Researcher: The target is a transcriptional regulator from Alphaproteobacteria, possibly one domain of it: MVDSTELAEVAVEASKILKAIANPDRLQILCMLVQEEMNVTSLEHATGIPQPRLSQHLARLRKEGLVTNQRNAKEIRYSLSSSEAQEIIALLHRLYCAPE

The starting binder is an antibody Fv: VH: DVQLQESGPSLVKPSQTLSLTCSVTGDSVDDGQWSWIRKFPGNRLEYMGYVYSNGRKYYNPSLKSRISITRDTSKNQYYLDLNSVTTEDTATYYCANNGGRYWGQGTLVTVSA VL: DIVLTQSPATLSVTPGNSVSLSCRASQSVLKRLHWYQQKSHESPRLLIKFASQRESGIPSRFSGSGSGTDFTLSINSVETEDFGMYFCQQGLGRNYTFGGGTKLEIK

Predicted complex (target, then binder):
Amino acid sequence: MVDSTELAEVAVEASKILKAIANPDRLQILCMLVQEEMNVTSLEHATGIPQPRLSQHLARLRKEGLVTNQRNAKEIRYSLSSSEAQEIIALLHRLYCAPE
Amino acid sequence: DVQLQESGPSLVKPSQTLSLTCSVTGDSVDDGQWSWIRKFPGNRLEYMGYVYSNGRKYYNPSLKSRISITRDTSKNQYYLDLNSVTTEDTATYYCANNGGRYWGQGTLVTVSA
Amino acid sequence: DIVLTQSPATLSVTPGNSVSLSCRASQSVLKRLHWYQQKSHESPRLLIKFASQRESGIPSRFSGSGSGTDFTLSINSVETEDFGMYFCQQGLGRNYTFGGGTKLEIK
Repeated sequence: MVDSTELAEVAVEASKILKAIANPDRLQILCMLVQEEMNVTSLEHATGIPQPRLSQHLARLRKEGLVTNQRNAKEIRYSLSSSEAQEIIALLHRLYCAPE
Repeated sequence: DVQLQESGPSLVKPSQTLSLTCSVTGDSVDDGQWSWIRKFPGNRLEYMGYVYSNGRKYYNPSLKSRISITRDTSKNQYYLDLNSVTTEDTATYYCANNGGRYWGQGTLVTVSA
Repeated sequence: DIVLTQSPATLSVTPGNSVSLSCRASQSVLKRLHWYQQKSHESPRLLIKFASQRESGIPSRFSGSGSGTDFTLSINSVETEDFGMYFCQQGLGRNYTFGGGTKLEIK
């Protein structure tokens, strides 16, 4: 049996992740990043989200702990770091993007 | 150019705690994901667990009651404690960063009476 | 747990020939499948990340492909330094697992 205090705490954390994901632009970004590391230029081409909106979304996702970046010599590359977000995006990918 | 180096005992007796240190240079353990991985005789690799920059941890369920991974950001080190070891814990132990780009040299730990 | 099955367990090849190593996952890992090489007396070395992204400094004769459950590491024109163990690893979610490995050896 789950303690009622425990359930409330889990619900707060899960809600933060869902709110960060619940945006069509951010969802497209996360669908790309679950499958590969990408720099901003590649993300812009893949998603069609123009600057400065793309960078604003990435900043939001980084602040929420869903993506990380790292400097790789001459570029900054992003990846989907939250294991919870990875699982949610994988589920959505299976439900909406799976081939017939 | 991140470098990781394992240190600790090479021989541990059954029922004792195996304690290892990973010393990191070229990056901060306060950033990213820092892992312990072991390779058994016969070339089987097992991901033991990791700690994130925000303090969150994951432990392999097969080890969850016996394993602890901690870090000391002032020394730029992170640690493995594996309790109640048996001869089945004999393995080469590696520390590695979360991307798997950098691994330590590995340290062989033998568990025997 | 997501089980990764690597085949063959051992692959004998004459230098200069090309080979393919297989990794099959028990459930979809999307493209979050990574390949490592481990030579005798060395630590594992990341070759390919995200199924197909070659790590910096890795020779172009190494390539990866696949998504979902079926993945392949290809080595075009094997060189003598390529002999050793090859492992796949899945990184979807928090419960990371490795395949059993393929030993690449001289024929």

How does it sit?

Modeller: Every structure and outcome here is computed, with no experiment behind it. Binder residues carry HC or LC for heavy or light chain, and unmarked residues are the target's. Numbering is sequential along each chain.

The light chain makes most of the contact. Its first loop lies against V34 and Q35, its second against Q35 to E37, and its third against Q86 and A90. LC K49 forms a salt bridge with E37, and HC R56 with E84.

Researcher: The first step is LC Q53->R. The glutamine rests on E36 and hydrogen-bonds to it and to the E37 backbone. Is the swap favourable or unfavourable?

Modeller: Unfavourable, in the prediction. Arginine loses those contacts and sits near R77, so it probably trades well-placed hydrogen bonds for repulsion.

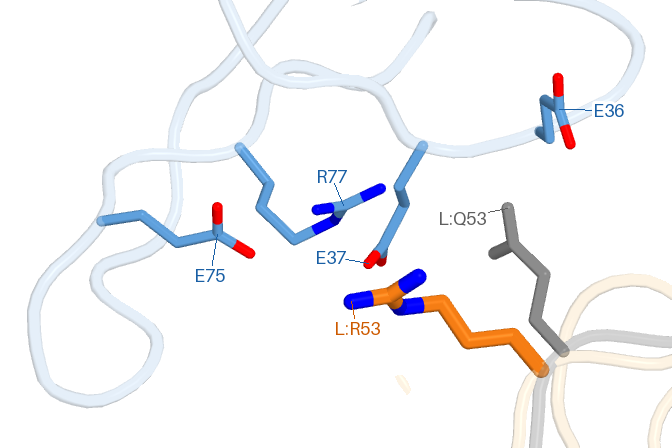
LC Q53->R near E36, E37 and R77, with the old side chain gray, the new one orange and target residues blue. Each close-up shows one of several predicted models, with close polar atoms joined by dashes; the text counts only contacts that most of the models share.

Researcher: LC G93 hydrogen-bonds to Q86 through its backbone. Does LC G93->P send binding up, down or leave it flat?

Modeller: Predicted binding goes far down, and no reliable pose emerges. Proline restricts the backbone and lacks an amide hydrogen, either of which could upset this loop.

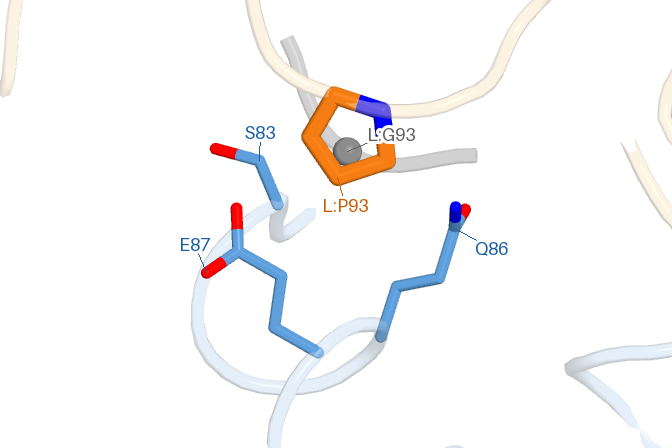
LC G93->P near S83, Q86 and E87.

Researcher: Take that same glycine, bonded to Q86. True or false: with LC G93->I, the design binds less well than the running best.

Modeller: False; it is predicted to bind better, and becomes the running best. Isoleucine lies against E87, while hydrogen bonds appear from HC Y50 to S83, and from LC R32 and the LC G91 backbone to Q86. The added bulk may help seat the loop on this helix.

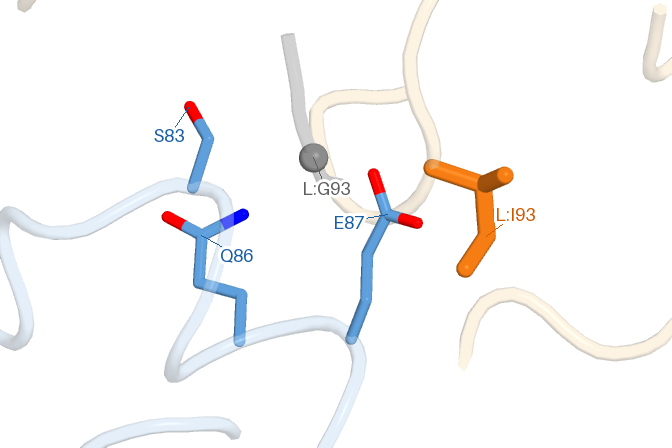
LC G93->I near S83, Q86 and E87.

Researcher: LC Y96, in the same loop, hydrogen-bonds to S83. Is LC Y96->K favourable or unfavourable?

Modeller: Strongly unfavourable, as modelled. Lysine only grazes S83, and HC R56 loses a salt bridge to E13. A flexible, charged side chain seems a poor substitute for a hydroxyl held on a rigid ring.

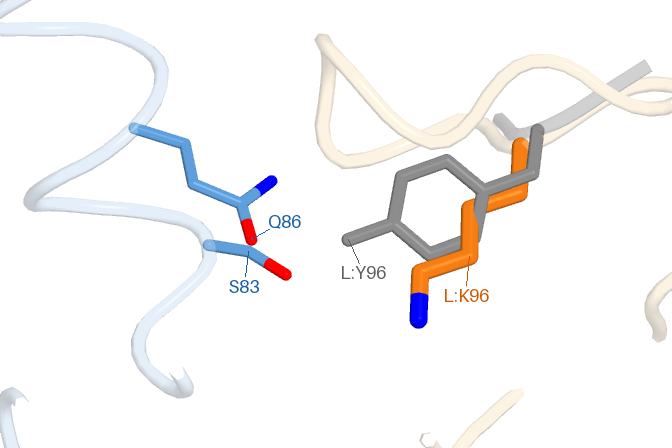
LC Y96->K near S83 and Q86.

Researcher: Next is HC Y52->F + HC R56->I + LC I93->V. The tyrosine brushes G65 and S81, the arginine pairs with E13 and E84, and the isoleucine rests on E87. Up, down or flat?

Modeller: Sharply down, by the prediction. Phenylalanine settles against G65 and S81, but HC I56 has no lasting contact and valine hardly reaches E87. The lost salt bridges are a plausible cause, though the swaps cannot be judged separately.

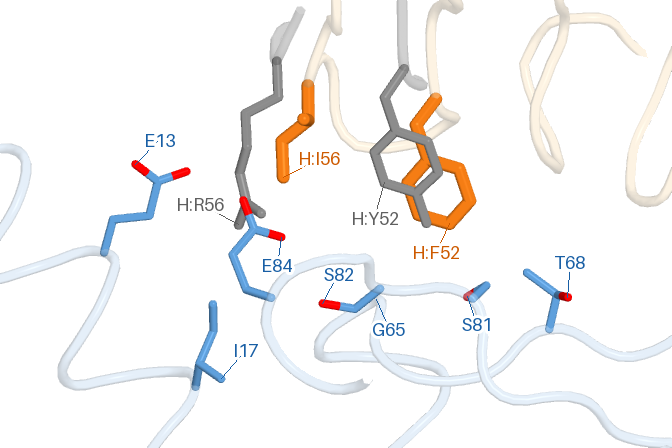
HC Y52->F + HC R56->I near E13, G65, S81 and E84.

Researcher: HC D31, in the first heavy loop, has no stable contact. True or false: HC D31->S weakens binding.

Modeller: False; expected binding is about the same. Serine makes no stable contact either, although HC Y52 gains packing and a hydrogen bond at S81. The swap is not kept.

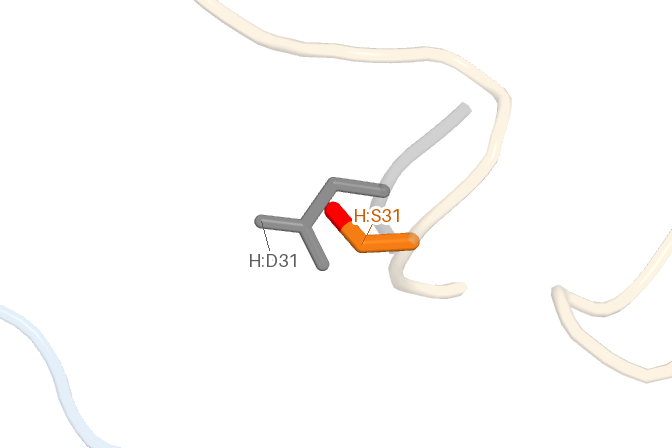
HC D31->S, with no target residue close enough to draw.

Researcher: The LC G91 backbone hydrogen-bonds to Q86. Does LC G91->A help or hurt?

Modeller: Neither; it looks neutral in the prediction. Alanine keeps the backbone bond, and its methyl apparently fits without adding anything. Glycine stays.

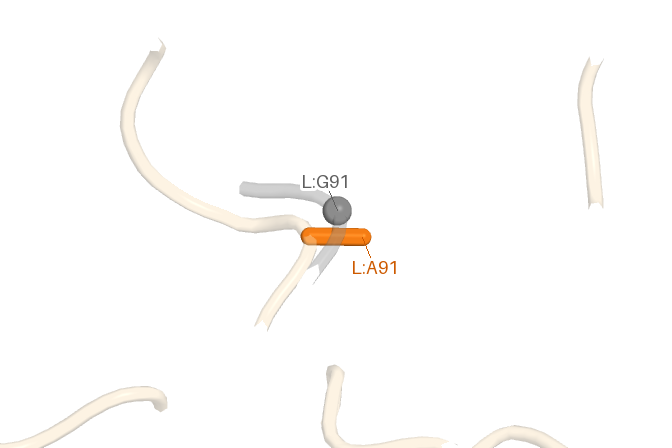
LC G91->A, with no target residue near enough to show.

Researcher: Back to HC Y52, in the second heavy loop, skimming G65 and S81. Up, down or flat for HC Y52->N?

Modeller: Up, as computed, making this the running best. Asparagine has no persistent contact, but HC Y50 now presses against S83. Removing a bulky ring may let that neighbour settle closer.

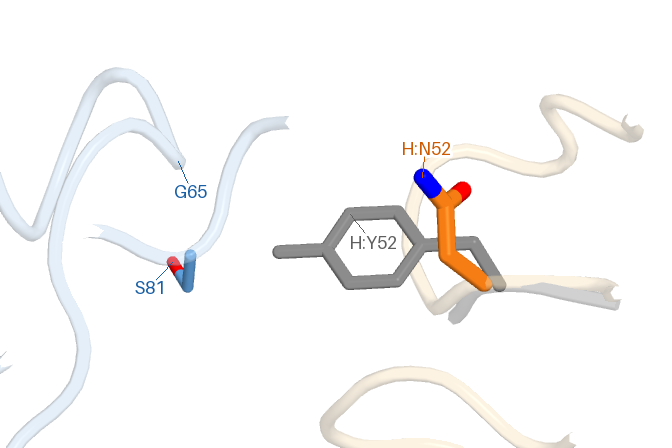
HC Y52->N near G65 and S81.

Researcher: HC Q33 lightly touches S81 and S83. True or false: HC Q33->E falls short of the running best.

Modeller: False; it is predicted to bind about as well. Glutamate hydrogen-bonds to the side chain and backbone of S83, and HC R101 gains a bond to Q70. Repulsion from nearby E84 may cancel those gains. The running best is unchanged.

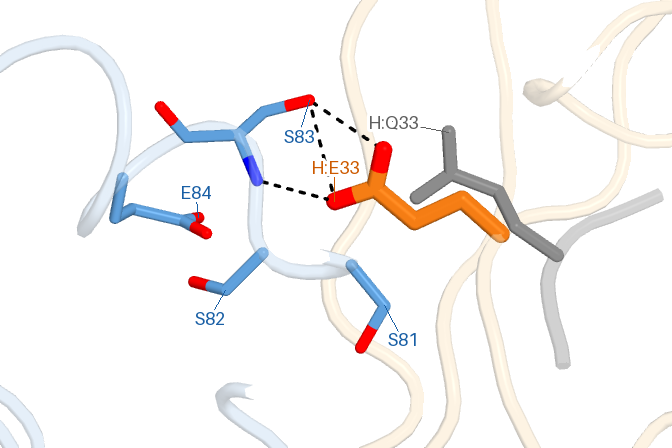
HC Q33->E beside the stretch from S81 to E84.

Researcher: LC R94 rests against S83 and E84, forms salt bridges with E84 and E87, and bonds to E87 through its backbone. Is LC R94->K favourable or unfavourable?

Modeller: Unfavourable, in the model. Lysine keeps the E84 bridge and the backbone bond but loses the E87 bridge, and LC Y96 lets go of Q86. Arginine's broad, branched tip probably spans both glutamates better.

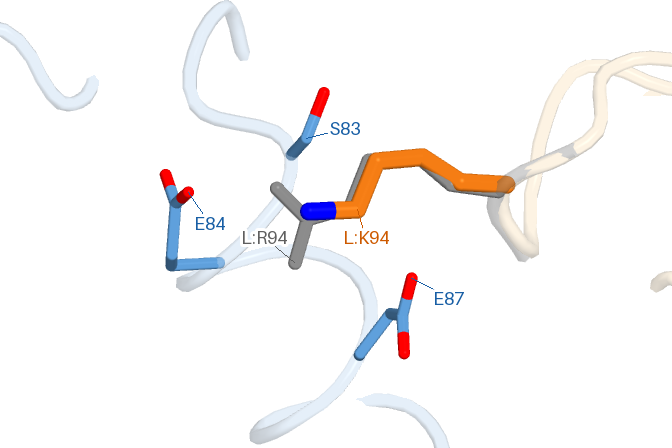
LC R94->K near S83, E84 and E87.

Researcher: LC Y96 hydrogen-bonds to both S83 and Q86 in the running best. Which way, if any, does LC Y96->W move binding?

Modeller: Down, in the prediction. Tryptophan leans on S83 but makes neither bond, and HC Y50 loses its own bond to S83. An aromatic ring without the hydroxyl appears insufficient.

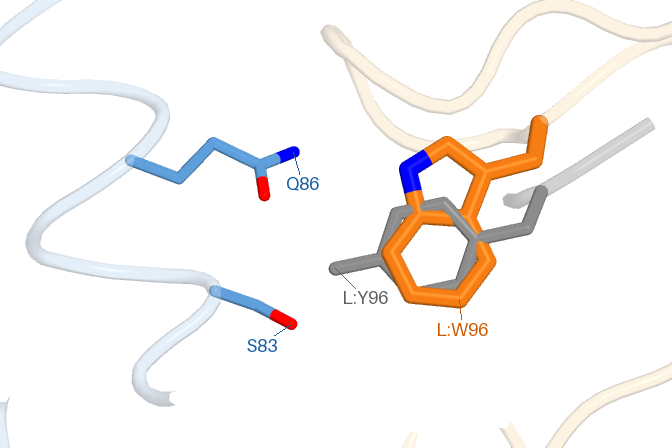
LC Y96->W near S83 and Q86.

Researcher: HC N54 has no regular partner on the target. True or false: HC N54->L costs binding.

Modeller: False; modelled binding holds about level. Leucine finds no partner either, which probably explains why. The swap is dropped.

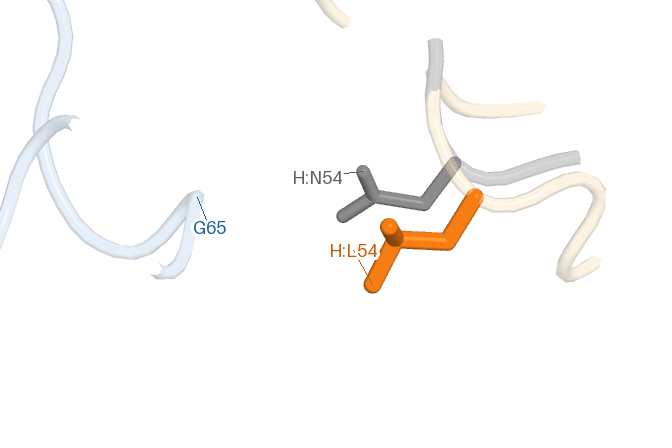
HC N54->L near G65.

Researcher: LC L92 sits against A90, its backbone bonded to Q86. Is LC L92->S favourable or unfavourable?

Modeller: The prediction is very unfavourable. Serine only brushes Q86 and E87, and LC L30 shifts from V34 and Q35 to A90. Leucine's nonpolar bulk probably helps hold both light-chain loops in place.

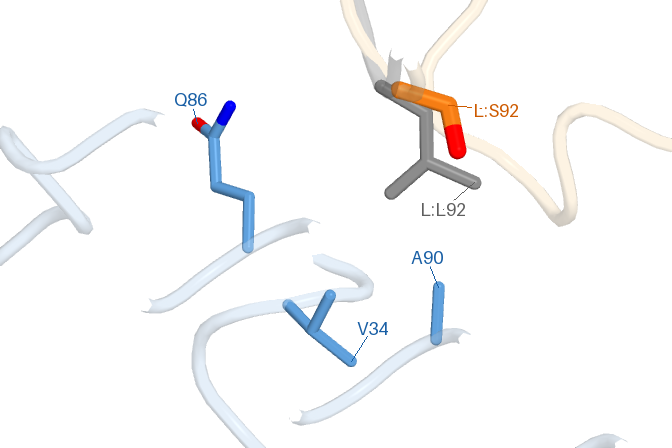
LC L92->S near V34, Q86 and A90.

Researcher: LC Y96->L replaces the tyrosine bonded to S83 and Q86. Up, down or flat?

Modeller: Far down, as computed. Leucine keeps no consistent contact. Alongside lysine and tryptophan, this suggests that the position needs both tyrosine's reach and its hydroxyl.

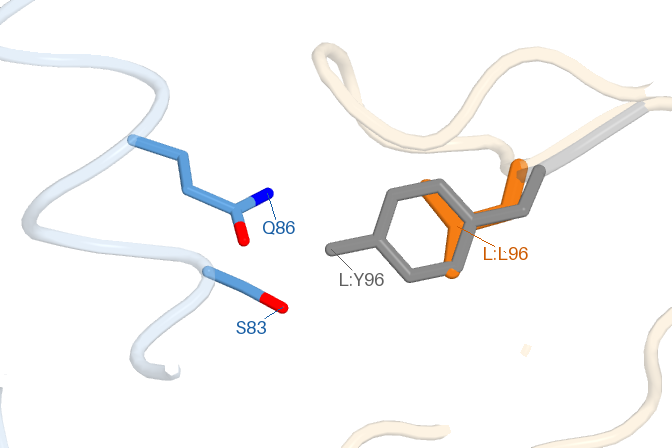
LC Y96->L near S83 and Q86.

Researcher: LC F50 lies across Q35, E36 and E37. True or false: with LC F50->Y, the design no longer binds as well.

Modeller: False; it is expected to bind about equally. Tyrosine covers the same residues, so the ring seems to do the work. Phenylalanine remains.

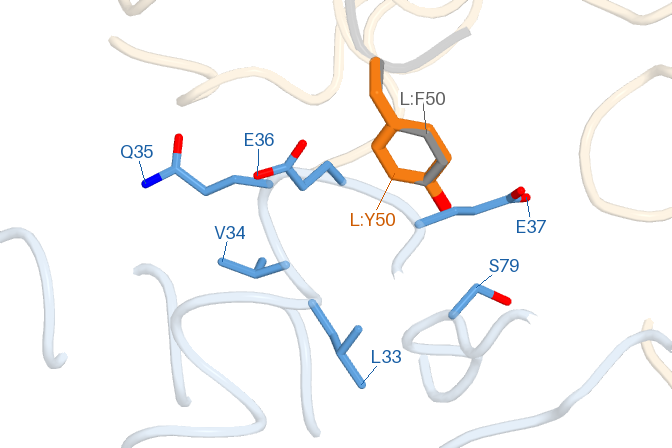
LC F50->Y near Q35, E36 and E37.

Researcher: LC R94->I replaces the arginine bridging E84 and E87. Favourable or unfavourable?

Modeller: Heavily unfavourable, in the prediction. Isoleucine retains the S83 contact and the backbone bond to E87, but neither salt bridge. New heavy-chain contacts with R62, S79 and S81 do not compensate. Lysine's milder loss suggests that charge matters as well as shape.

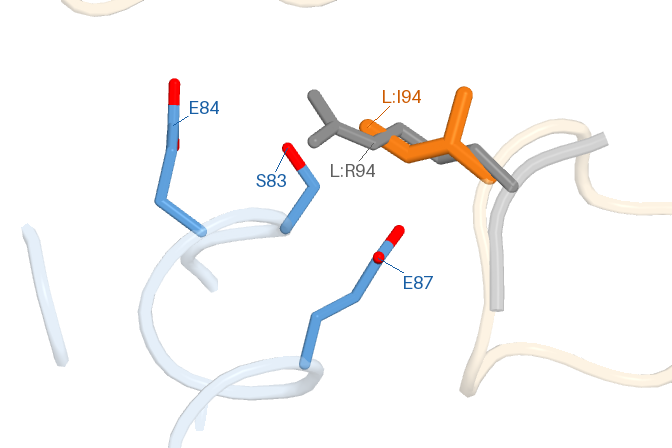
LC R94->I near S83, E84 and E87.

Researcher: LC L92->F changes the leucine that meets A90 and bonds to Q86. Does binding rise, fall or hold?

Modeller: Predicted binding falls steeply. Phenylalanine keeps both contacts, so they do not explain it. Elsewhere, HC R56 loses E84 and LC L30 loses H93, while the heavy chain picks up I17, R62 and E64. The larger ring may tilt the binder.

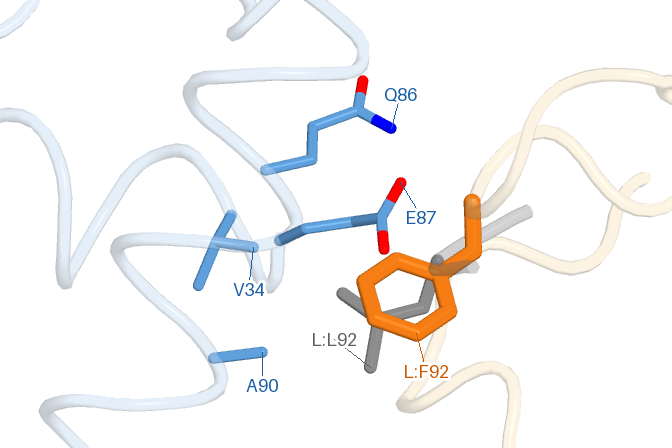
LC L92->F near V34, Q86, E87 and A90.

Researcher: Now take HC Q33->E + HC S53->R + HC N54->S. The glutamine grazes S81 and S83, and the other two have no lasting contact. True or false: this binds less well than the running best.

Modeller: False; it is predicted to bind better, and all three swaps are kept. Glutamate again hydrogen-bonds to S83 and now nestles against S82 and S83, though still near E84. Arginine bonds to the E64 backbone and lies on G65, while serine just brushes E13. HC R101 bonds to Q70, and LC Q53 gains packing with E37. Since the glutamate alone is neutral, the gain probably needs one or both companions, but no single swap can take the credit.

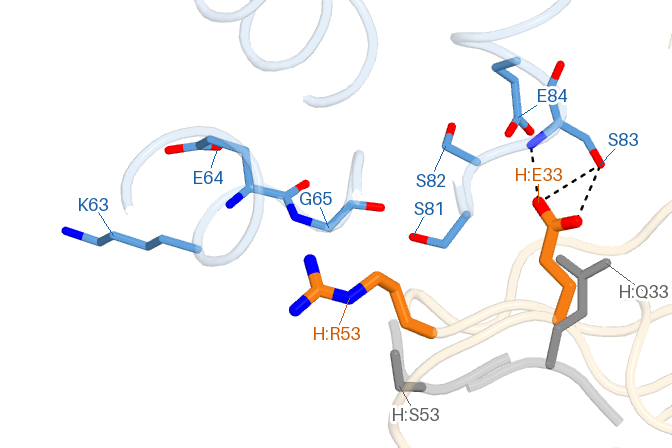
HC Q33->E + HC S53->R near E64, G65, S82, S83 and E84.

Researcher: Which design is best overall?

Modeller: The one carrying LC G93->I + HC Y52->N + HC Q33->E + HC S53->R + HC N54->S. It has a confidently modelled interface and is predicted to bind far better than the start: VH: DVQLQESGPSLVKPSQTLSLTCSVTGDSVDDGEWSWIRKFPGNRLEYMGYVNRSGRKYYNPSLKSRISITRDTSKNQYYLDLNSVTTEDTATYYCANNGGRYWGQGTLVTVSA VL: DIVLTQSPATLSVTPGNSVSLSCRASQSVLKRLHWYQQKSHESPRLLIKFASQRESGIPSRFSGSGSGTDFTLSINSVETEDFGMYFCQQGLIRNYTFGGGTKLEIK

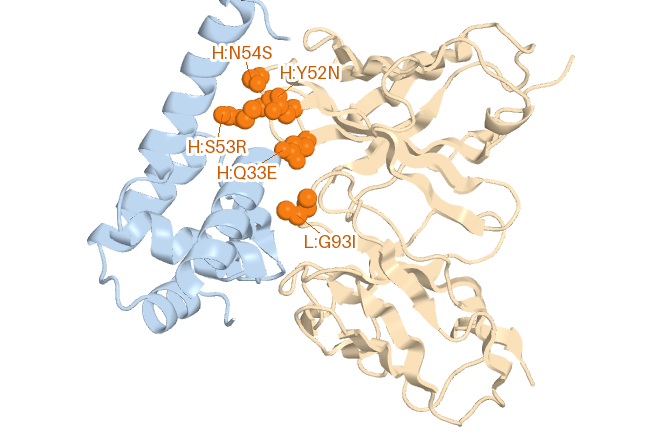
The final complex, with the target pale blue, the binder pale orange and side chains that differ from the start as orange spheres.

Researcher: What does this target want from a binder?

Modeller: The predictions favour a close fit between the third light loop and the helix from S83 to A90. That means a medium-sized nonpolar leucine at LC 92, isoleucine at LC 93 against E87, arginine at LC 94 spanning E84 and E87, and tyrosine at LC 96 bonding to S83 and Q86. Beside that, the stretch from Q35 to E37 suits phenylalanine or tyrosine at LC 50 and a hydrogen-bonding glutamine at LC 53.

On the heavy chain, they favour asparagine over tyrosine at HC 52, and HC E33, HC R53 and HC S54 as a set. HC R56, paired with E13, is probably worth keeping.

They argue against proline at LC 93, serine or a bulky ring at LC 92, and even similar-looking replacements for LC R94 or LC Y96. Although the site is rich in glutamates, positive charge needs careful placement, and is best avoided at LC 53, next to the target's R77.